The target is MraZ, a transcriptional regulator from Gammaproteobacteria.

Target sequence: MFRGSNEINMDTKGRMAIPARYRDALMSEFDGSLVATISITDTCLFIYPRPEWEEMEVKIARMSTFNKDTRRLQHLLIGNARDLDLDGSGRVLIPQELREYAKLDKKVTLVGQSHRLELWDTESWNSNRKAWLNEVASGLDIPEEIQSLSL

Starting binder: MSETERELEEQKELFEEVEELLEEDMNSSSNYDMIEIYMYLLEILRKRIKELEEELEEERRRRR

A model of the two together, with the target as the first chain:
Amino acid sequence: MFRGSNEINMDTKGRMAIPARYRDALMSEFDGSLVATISITDTCLFIYPRPEWEEMEVKIARMSTFNKDTRRLQHLLIGNARDLDLDGSGRVLIPQELREYAKLDKKVTLVGQSHRLELWDTESWNSNRKAWLNEVASGLDIPEEIQSLSL
Amino acid sequence: MSETERELEEQKELFEEVEELLEEDMNSSSNYDMIEIYMYLLEILRKRIKELEEELEEERRRRR
């Protein structure tokens, strides 16, 4: 289970170190095999352990190809999927096409989101986080279940 | 059956299929990321269905 965030410097070729707290689990549970694809709603990358991605890929691929929206999702999610492998130094190489999509430069933030990692440009991540916090502070609709919690 | 009616029925069938897939994944809870994909697709389909329903109502008014 992935959680928290790390600011990381990506080198000019697109290599970045995976945080040490994840490396042992990724190697022992997943043989260092990851898959990156694009987010369709945000300007970031989603990175999954390969078995997690392969389960999703089967479900995405089974959606009807006669519907234009499902076919577009297949093209975007599967068509942009790229294998990533941890190297001996605990780094992965982010392909240029994916770096261009997510507008990644030197400073990136790797965010844990339960079953996946998300890779963001650090400035974009900080801006989005501030915007989301402002929305919460402004009294946006909060689910009834959360409103009833004693905090 | 008009082309609008045919397309509307096809979109409603797909909407139902995706709703079932969403419910299955929510109940089994093995991969929450598919839930996001299904919800995104349901929103697109809901908007398209609304458009087709309005278009069909307009077609029916013109024929009367």

Every structure and every effect on binding described here is a computed prediction, not a measurement.

Problem: The starting binder is our first template. Its Gln11 hydrogen-bonds to the target's Asn67, which its Leu45 only grazes. Does tyrosine in place of both make it a weaker binder?

Solution: No, a stronger one is predicted, and it becomes the template. Tyr11 hydrogen-bonds to the target's Asp69, and Tyr45 rests against the same residue. Rings tipped with hydroxyls probably suit this polar patch, though the two mutations share the credit.

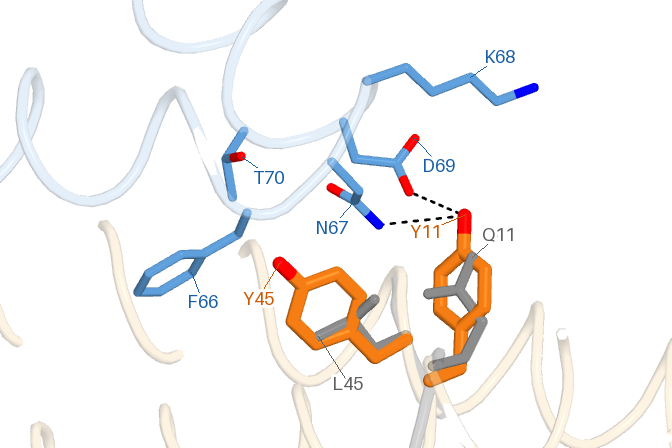
Tyrosines replace Gln11 and Leu45 near the target's Asn67, Asp69 and Thr70, with old side chains gray, new ones orange and target residues blue. Each close-up shows one of several predicted models, with close polar atoms joined by dashes; the description keeps to bonds found in a majority of the models.

Problem: Leu21, in the binder's first helix, has no lasting partner. Is binding gained or reduced with phenylalanine in its place?

Solution: Gained, in the prediction, so Phe21 joins the template. The larger ring lies against the target's Arg62 and Met63, apparently bridging a gap leucine cannot. The binder's Glu10 and Tyr11 also pick up contacts with target Asn67.

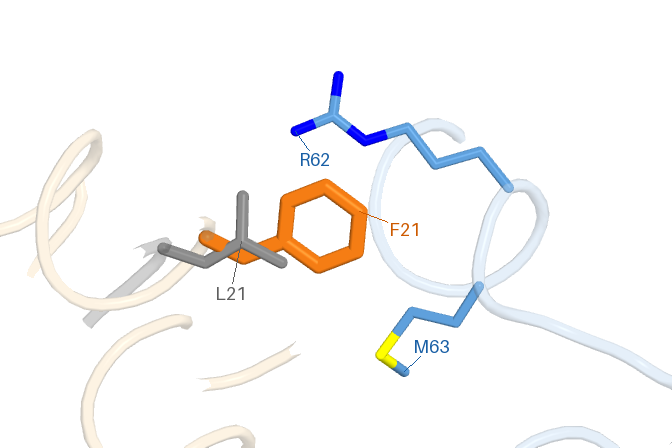
Phenylalanine replaces Leu21 beside the target's Arg62 and Met63.

Problem: Binder Glu10 and Tyr45 hydrogen-bond to target Asn67 and Thr70, respectively; Glu17 brushes target Ser64, and Asn31 brushes target Glu55 and Lys59. With serine in place of Glu10, lysine of Glu17, aspartate of Asn31 and phenylalanine of Tyr45, does the candidate bind less well than the template?

Solution: Yes, less well, as modelled. Lys17 reaches target Phe66 and Phe45 meets target Asp69, but both hydrogen bonds disappear. Asp31 pairs with target Lys59 while approaching the like-charged Glu55. Lost bonds and repulsion may both contribute.

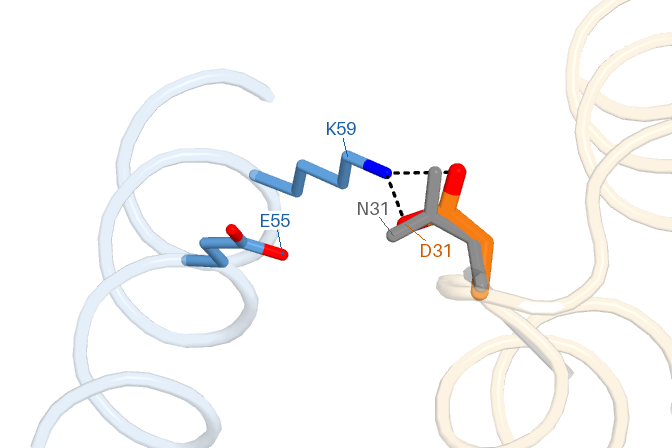
Aspartate replaces Asn31 near the target's Glu55 and Lys59.

Problem: Binder Tyr11 hydrogen-bonds to target Asn67 and Asp69, Leu14 touches Asn67, Asp25 pairs with Lys59, and Ile44 touches Asp69. How does binding shift, if at all, with phenylalanine in place of Tyr11, methionine of Leu14, asparagine of Asp25 and threonine of Ile44?

Solution: Predicted binding shifts sharply downward. All four positions lose their partners, and the binder resettles, reaching the target's C-terminal end. Removing a hydroxyl, a charge and hydrophobic bulk together probably unseats it.

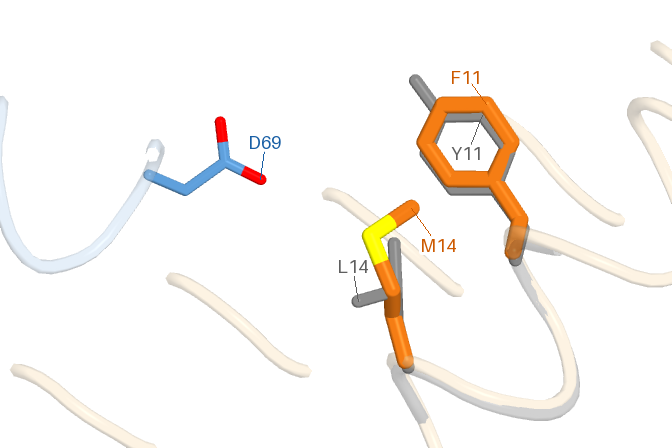
Phenylalanine and methionine replace Tyr11 and Leu14 near target Asp69, with the old binder laid onto the new pose.

Problem: Leu41, in the binder's second helix, nestles against target Met63, Thr70 and Leu73. With glutamine in its place, does the candidate bind more tightly than the template?

Solution: No, modelled binding is weaker. Gln41 keeps Met63 and Leu73 but loses Thr70, and binder Phe21 leaves Met63. A polar amide likely fits poorly in this largely oily site.

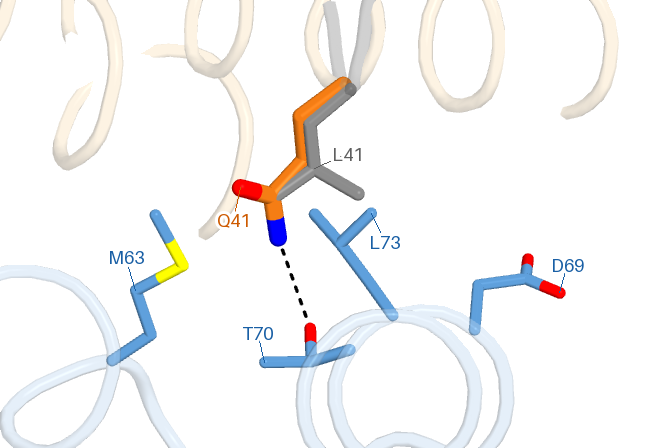
Glutamine replaces Leu41 among the target's Met63, Thr70 and Leu73.

Problem: Binder Asp33 lies against target Tyr48 and Met56 and forms a salt bridge with Arg116. Consider asparagine in its place. Does it raise, lower or preserve binding?

Solution: It roughly preserves predicted binding, and the template stands. Asn33 loses the salt bridge but keeps the other contacts, suggesting that shape matters more than charge here.

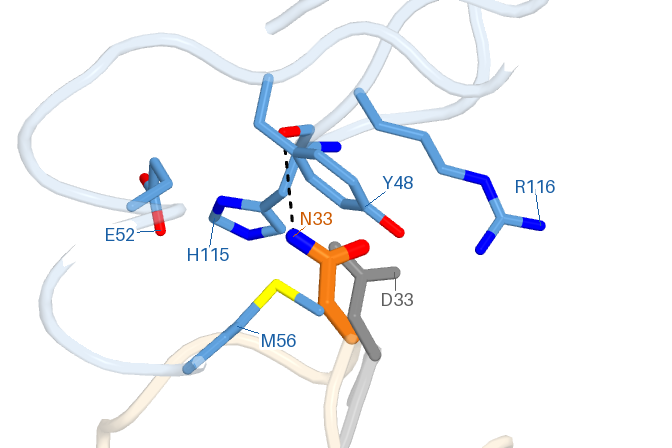
Asparagine replaces Asp33 near the target's Tyr48, Met56 and Arg116.

Problem: Binder Lys12 has no regular contact with the target. Does arginine in its place make a weaker binder?

Solution: No, computed binding is about the same, and lysine stays. Arginine keeps the charge and likewise finds no partner.

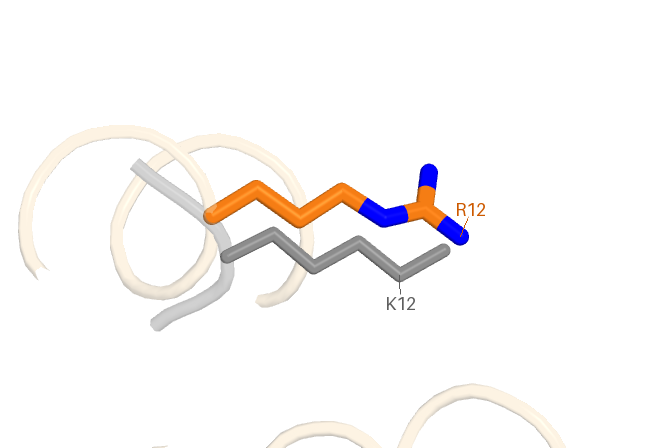
Arginine replaces Lys12, with no target residue close enough to draw.

Problem: Binder Glu53 also sits clear of the target. Is binding gained or reduced with lysine in its place?

Solution: Neither, by prediction, and glutamate stays. Binder Tyr38 gains a hydrogen bond to target Arg62, but Lys53 touches nothing there, presumably why reversing the charge matters so little.

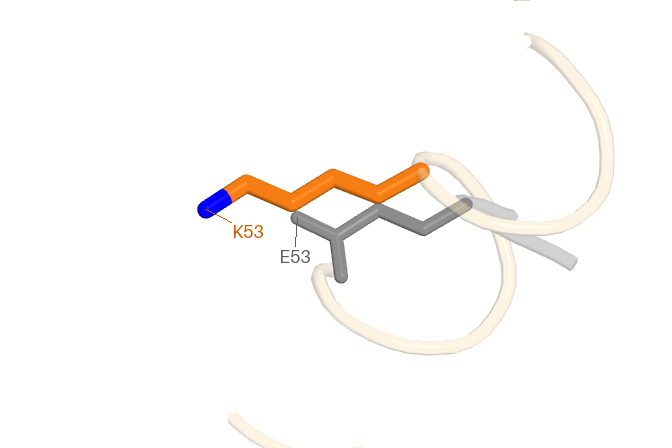
Lysine replaces Glu53, with no target residue close enough to draw.

Problem: Binder Leu14 touches target Asn67, and binder Tyr40 covers the target's Ile40, Thr41 and Leu73. With glycine in place of Leu14 and alanine of Tyr40, does the candidate bind less well than the template?

Solution: Yes, it is expected to bind less well. Neither small residue reaches the target, and new hydrogen bonds from binder Glu17 to target Ser64 do not compensate. Losing the ring probably uncovers hydrophobic surface, while glycine may loosen the helix.

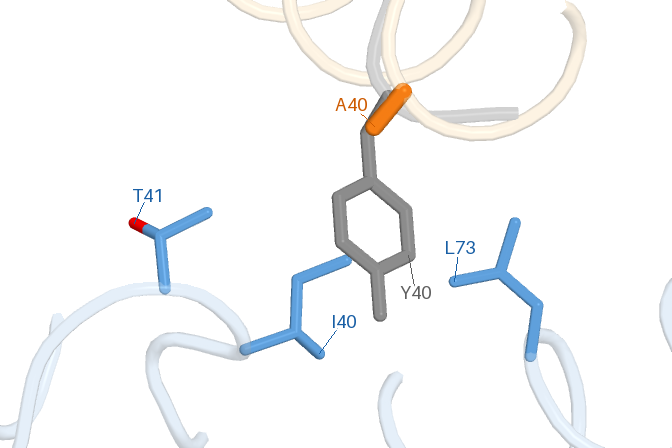
Alanine replaces Tyr40 opposite the target's Ile40, Thr41 and Leu73.

Problem: Binder Glu10 hydrogen-bonds to target Asn67. How does binding shift, if at all, with aspartate in its place?

Solution: It hardly shifts in the prediction, so the template stands. The shorter Asp10 loses the bond, which therefore seems dispensable, though binder Tyr38 again gains one to target Arg62.

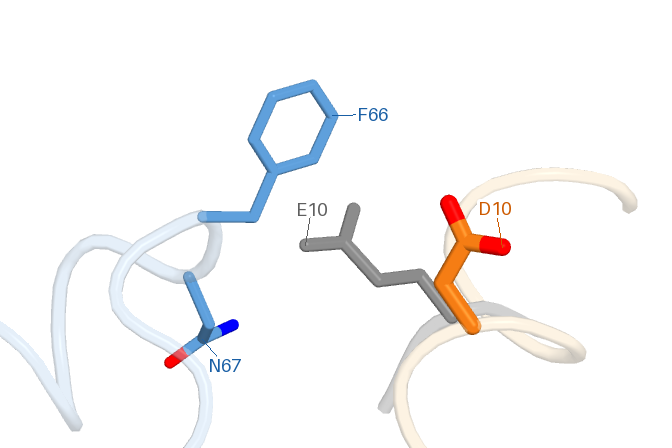
Aspartate replaces Glu10 near the target's Phe66 and Asn67.

Problem: Binder Glu7 only skims target Lys68. With isoleucine in its place, does the candidate bind more tightly than the template?

Solution: No, modelled binding is essentially unchanged, and glutamate stays. Ile7 finds no partner, and the old contact was probably too faint to matter.

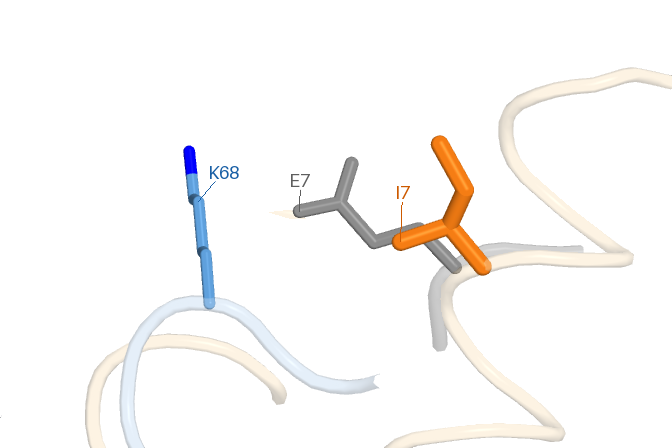
Isoleucine replaces Glu7 near the target's Lys68.

Problem: Binder Tyr11 both leans on and hydrogen-bonds to target Asn67 and Asp69. Consider threonine in its place. Does it raise, lower or preserve binding?

Solution: It greatly lowers predicted binding. Thr11 reaches neither residue, and binder Glu10 lets go of Asn67. A hydroxyl alone seems insufficient without the long ring that carries it to the target.

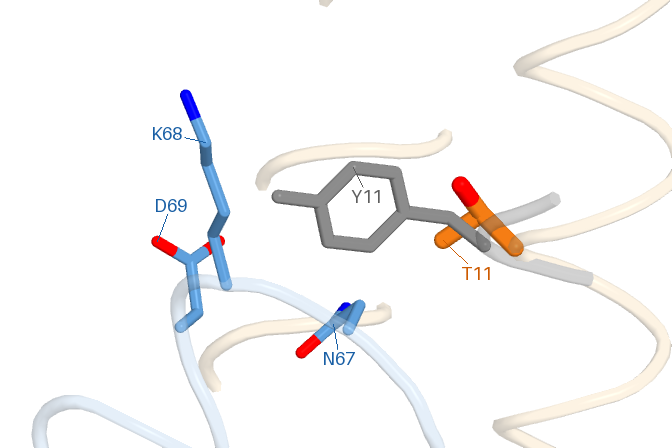
Threonine replaces Tyr11 opposite the target's Asn67, Lys68 and Asp69.

Problem: Binder Tyr11 and Leu14 meet target Asn67, Tyr11 also holds Asp69, Asn31 skirts Glu55 and Lys59, and Leu41 touches Met63, Thr70 and Leu73. Does glutamine in place of Tyr11, with methionine in place of Leu14 and Leu41 and aspartate of Asn31, make a weaker binder?

Solution: Yes, a far weaker one is predicted. The binder sits differently: both methionines reach target Phe66 and Asp31 pairs with target Lys59, but Gln11 engages nothing. Given the threonine result, losing Tyr11 is the leading suspect.

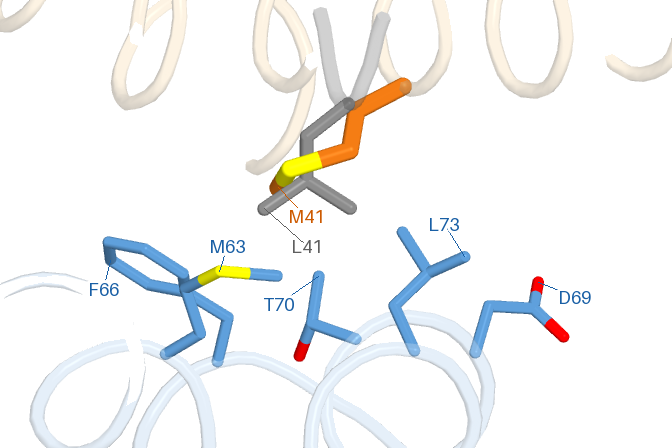
Methionine replaces Leu41 among the target's Met63, Phe66, Thr70 and Leu73.

Problem: Binder Glu17 makes only glancing contact with target Ser64. Is binding gained or reduced with asparagine in its place?

Solution: Reduced, as computed. Asn17 has no partner, binder Glu10 releases target Asn67, and binder Tyr40 leaves target Thr41. These contacts do not clearly explain the drop; asparagine's poorer fit to helices may contribute.

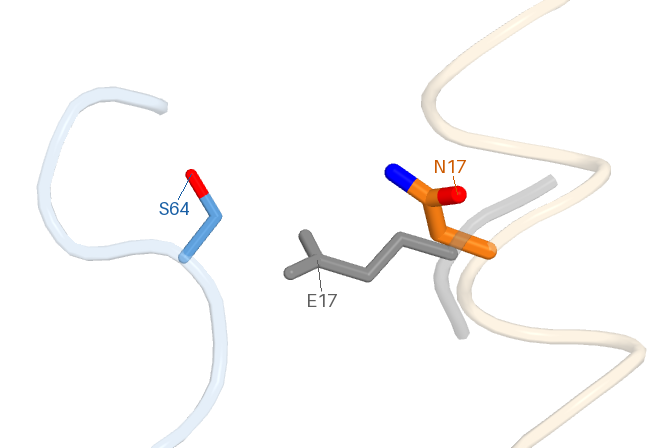
Asparagine replaces Glu17 near the target's Ser64.

Problem: Binder Tyr45 hydrogen-bonds to target Thr70. With histidine in its place, does the candidate bind less well than the template?

Solution: Yes, much less well, by prediction. His45 merely grazes target Asn67, Asp69 and Thr70, and binder Leu41 also loses Thr70. The smaller ring probably cannot match tyrosine's reach.

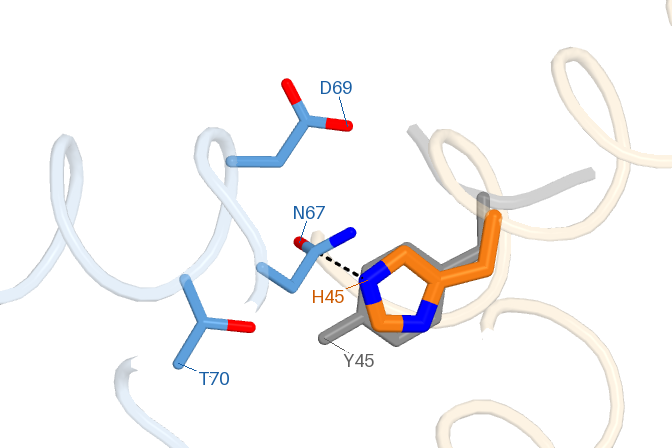
Histidine replaces Tyr45 near the target's Asn67, Asp69 and Thr70.

Problem: Binder Asn31, in the loop, lightly touches target Glu55 and Lys59, while Tyr45 bonds to target Thr70. How does binding shift, if at all, with glutamate in place of Asn31 and threonine of Tyr45?

Solution: Modelled binding shifts downward. Neither new residue holds the target. Every candidate replacing Tyr45 has lost the Thr70 bond and fared worse, which points to that position without clearing Glu31.

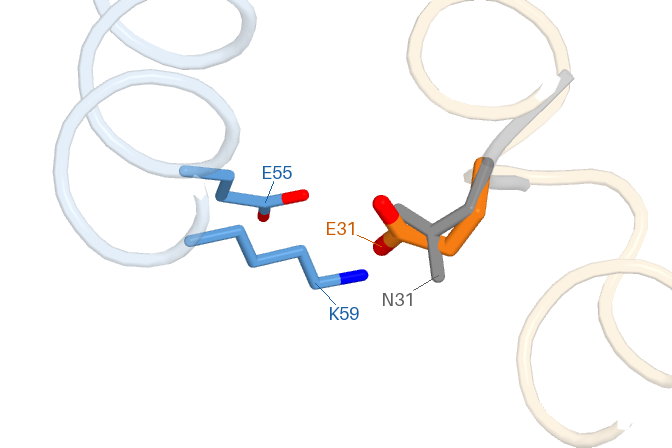
Glutamate replaces Asn31 near the target's Glu55 and Lys59.

Problem: Binder Leu14 touches target Asn67, Asp25 and Glu36 form salt bridges with target Lys59 and Arg116, respectively, and Arg46 has no partner. With serine in place of Leu14, glutamate of Asp25, methionine of Glu36 and alanine of Arg46, does the candidate bind more tightly than the template?

Solution: Yes, it is predicted to bind more tightly, and it becomes the template. Ser14 hydrogen-bonds to Asn67 as binder Glu10 and Tyr11 give up their bonds to it. Glu25 keeps the salt bridge, while Met36 and Ala46 make no lasting contact. Binder Glu17 now bonds to target Ser64, and Asn31 meets target Met56. A better polar fit along the target's loop may explain the gain, but no mutation is isolated.

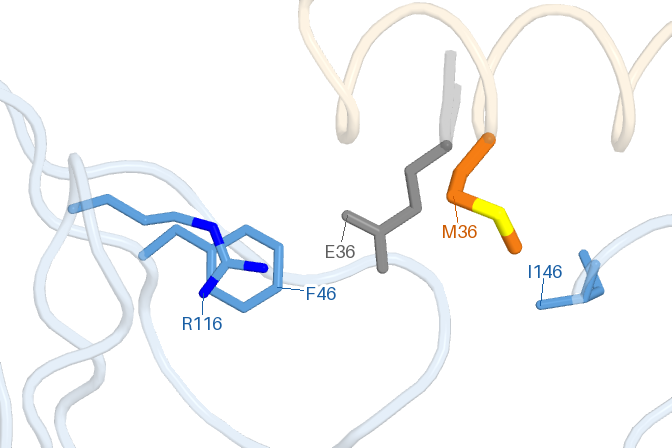
Methionine replaces Glu36 near the target's Phe46, Arg116 and Ile146.

This last template is the best design overall, with a confidently modelled interface and far better predicted binding than the start.

Final binder: MSETERELEEYKESFEEVEEFLEEEMNSSSNYDMIMIYMYLLEIYAKRIKELEEELEEERRRRR

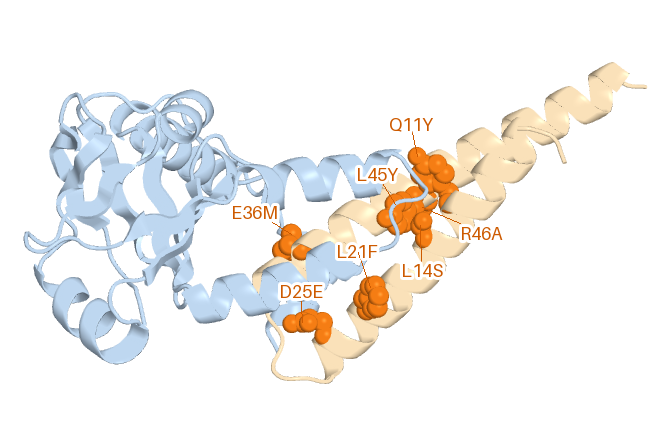
The final complex shows the target in pale blue, the binder in pale orange and side chains that differ from the start as orange spheres.

What, then, does MraZ want from a binder? The predictions favor tyrosines at binder positions 11 and 45, reaching target Asp69 and Thr70, and phenylalanine at 21 against target Arg62 and Met63. Between the tyrosines' loop and the rest of the site, the binder's Met34, Ile37, Tyr40 and Leu41 cover the target's hydrophobic Met56, Ile60, Met63, Leu73 and Leu77. The favored design adds polar partners: serine at 14 for target Asn67, glutamate at 17 for target Ser64, and an acid at 25 for target Lys59.

Individual salt bridges to target Arg116 appear optional, and the mutations tried at binder positions 7, 12 and 53 make little difference. The predictions argue against shrinking either tyrosine at 11 or 45, putting a polar amide at 41 or asparagine at 17, and, less certainly, stripping the ring from position 40.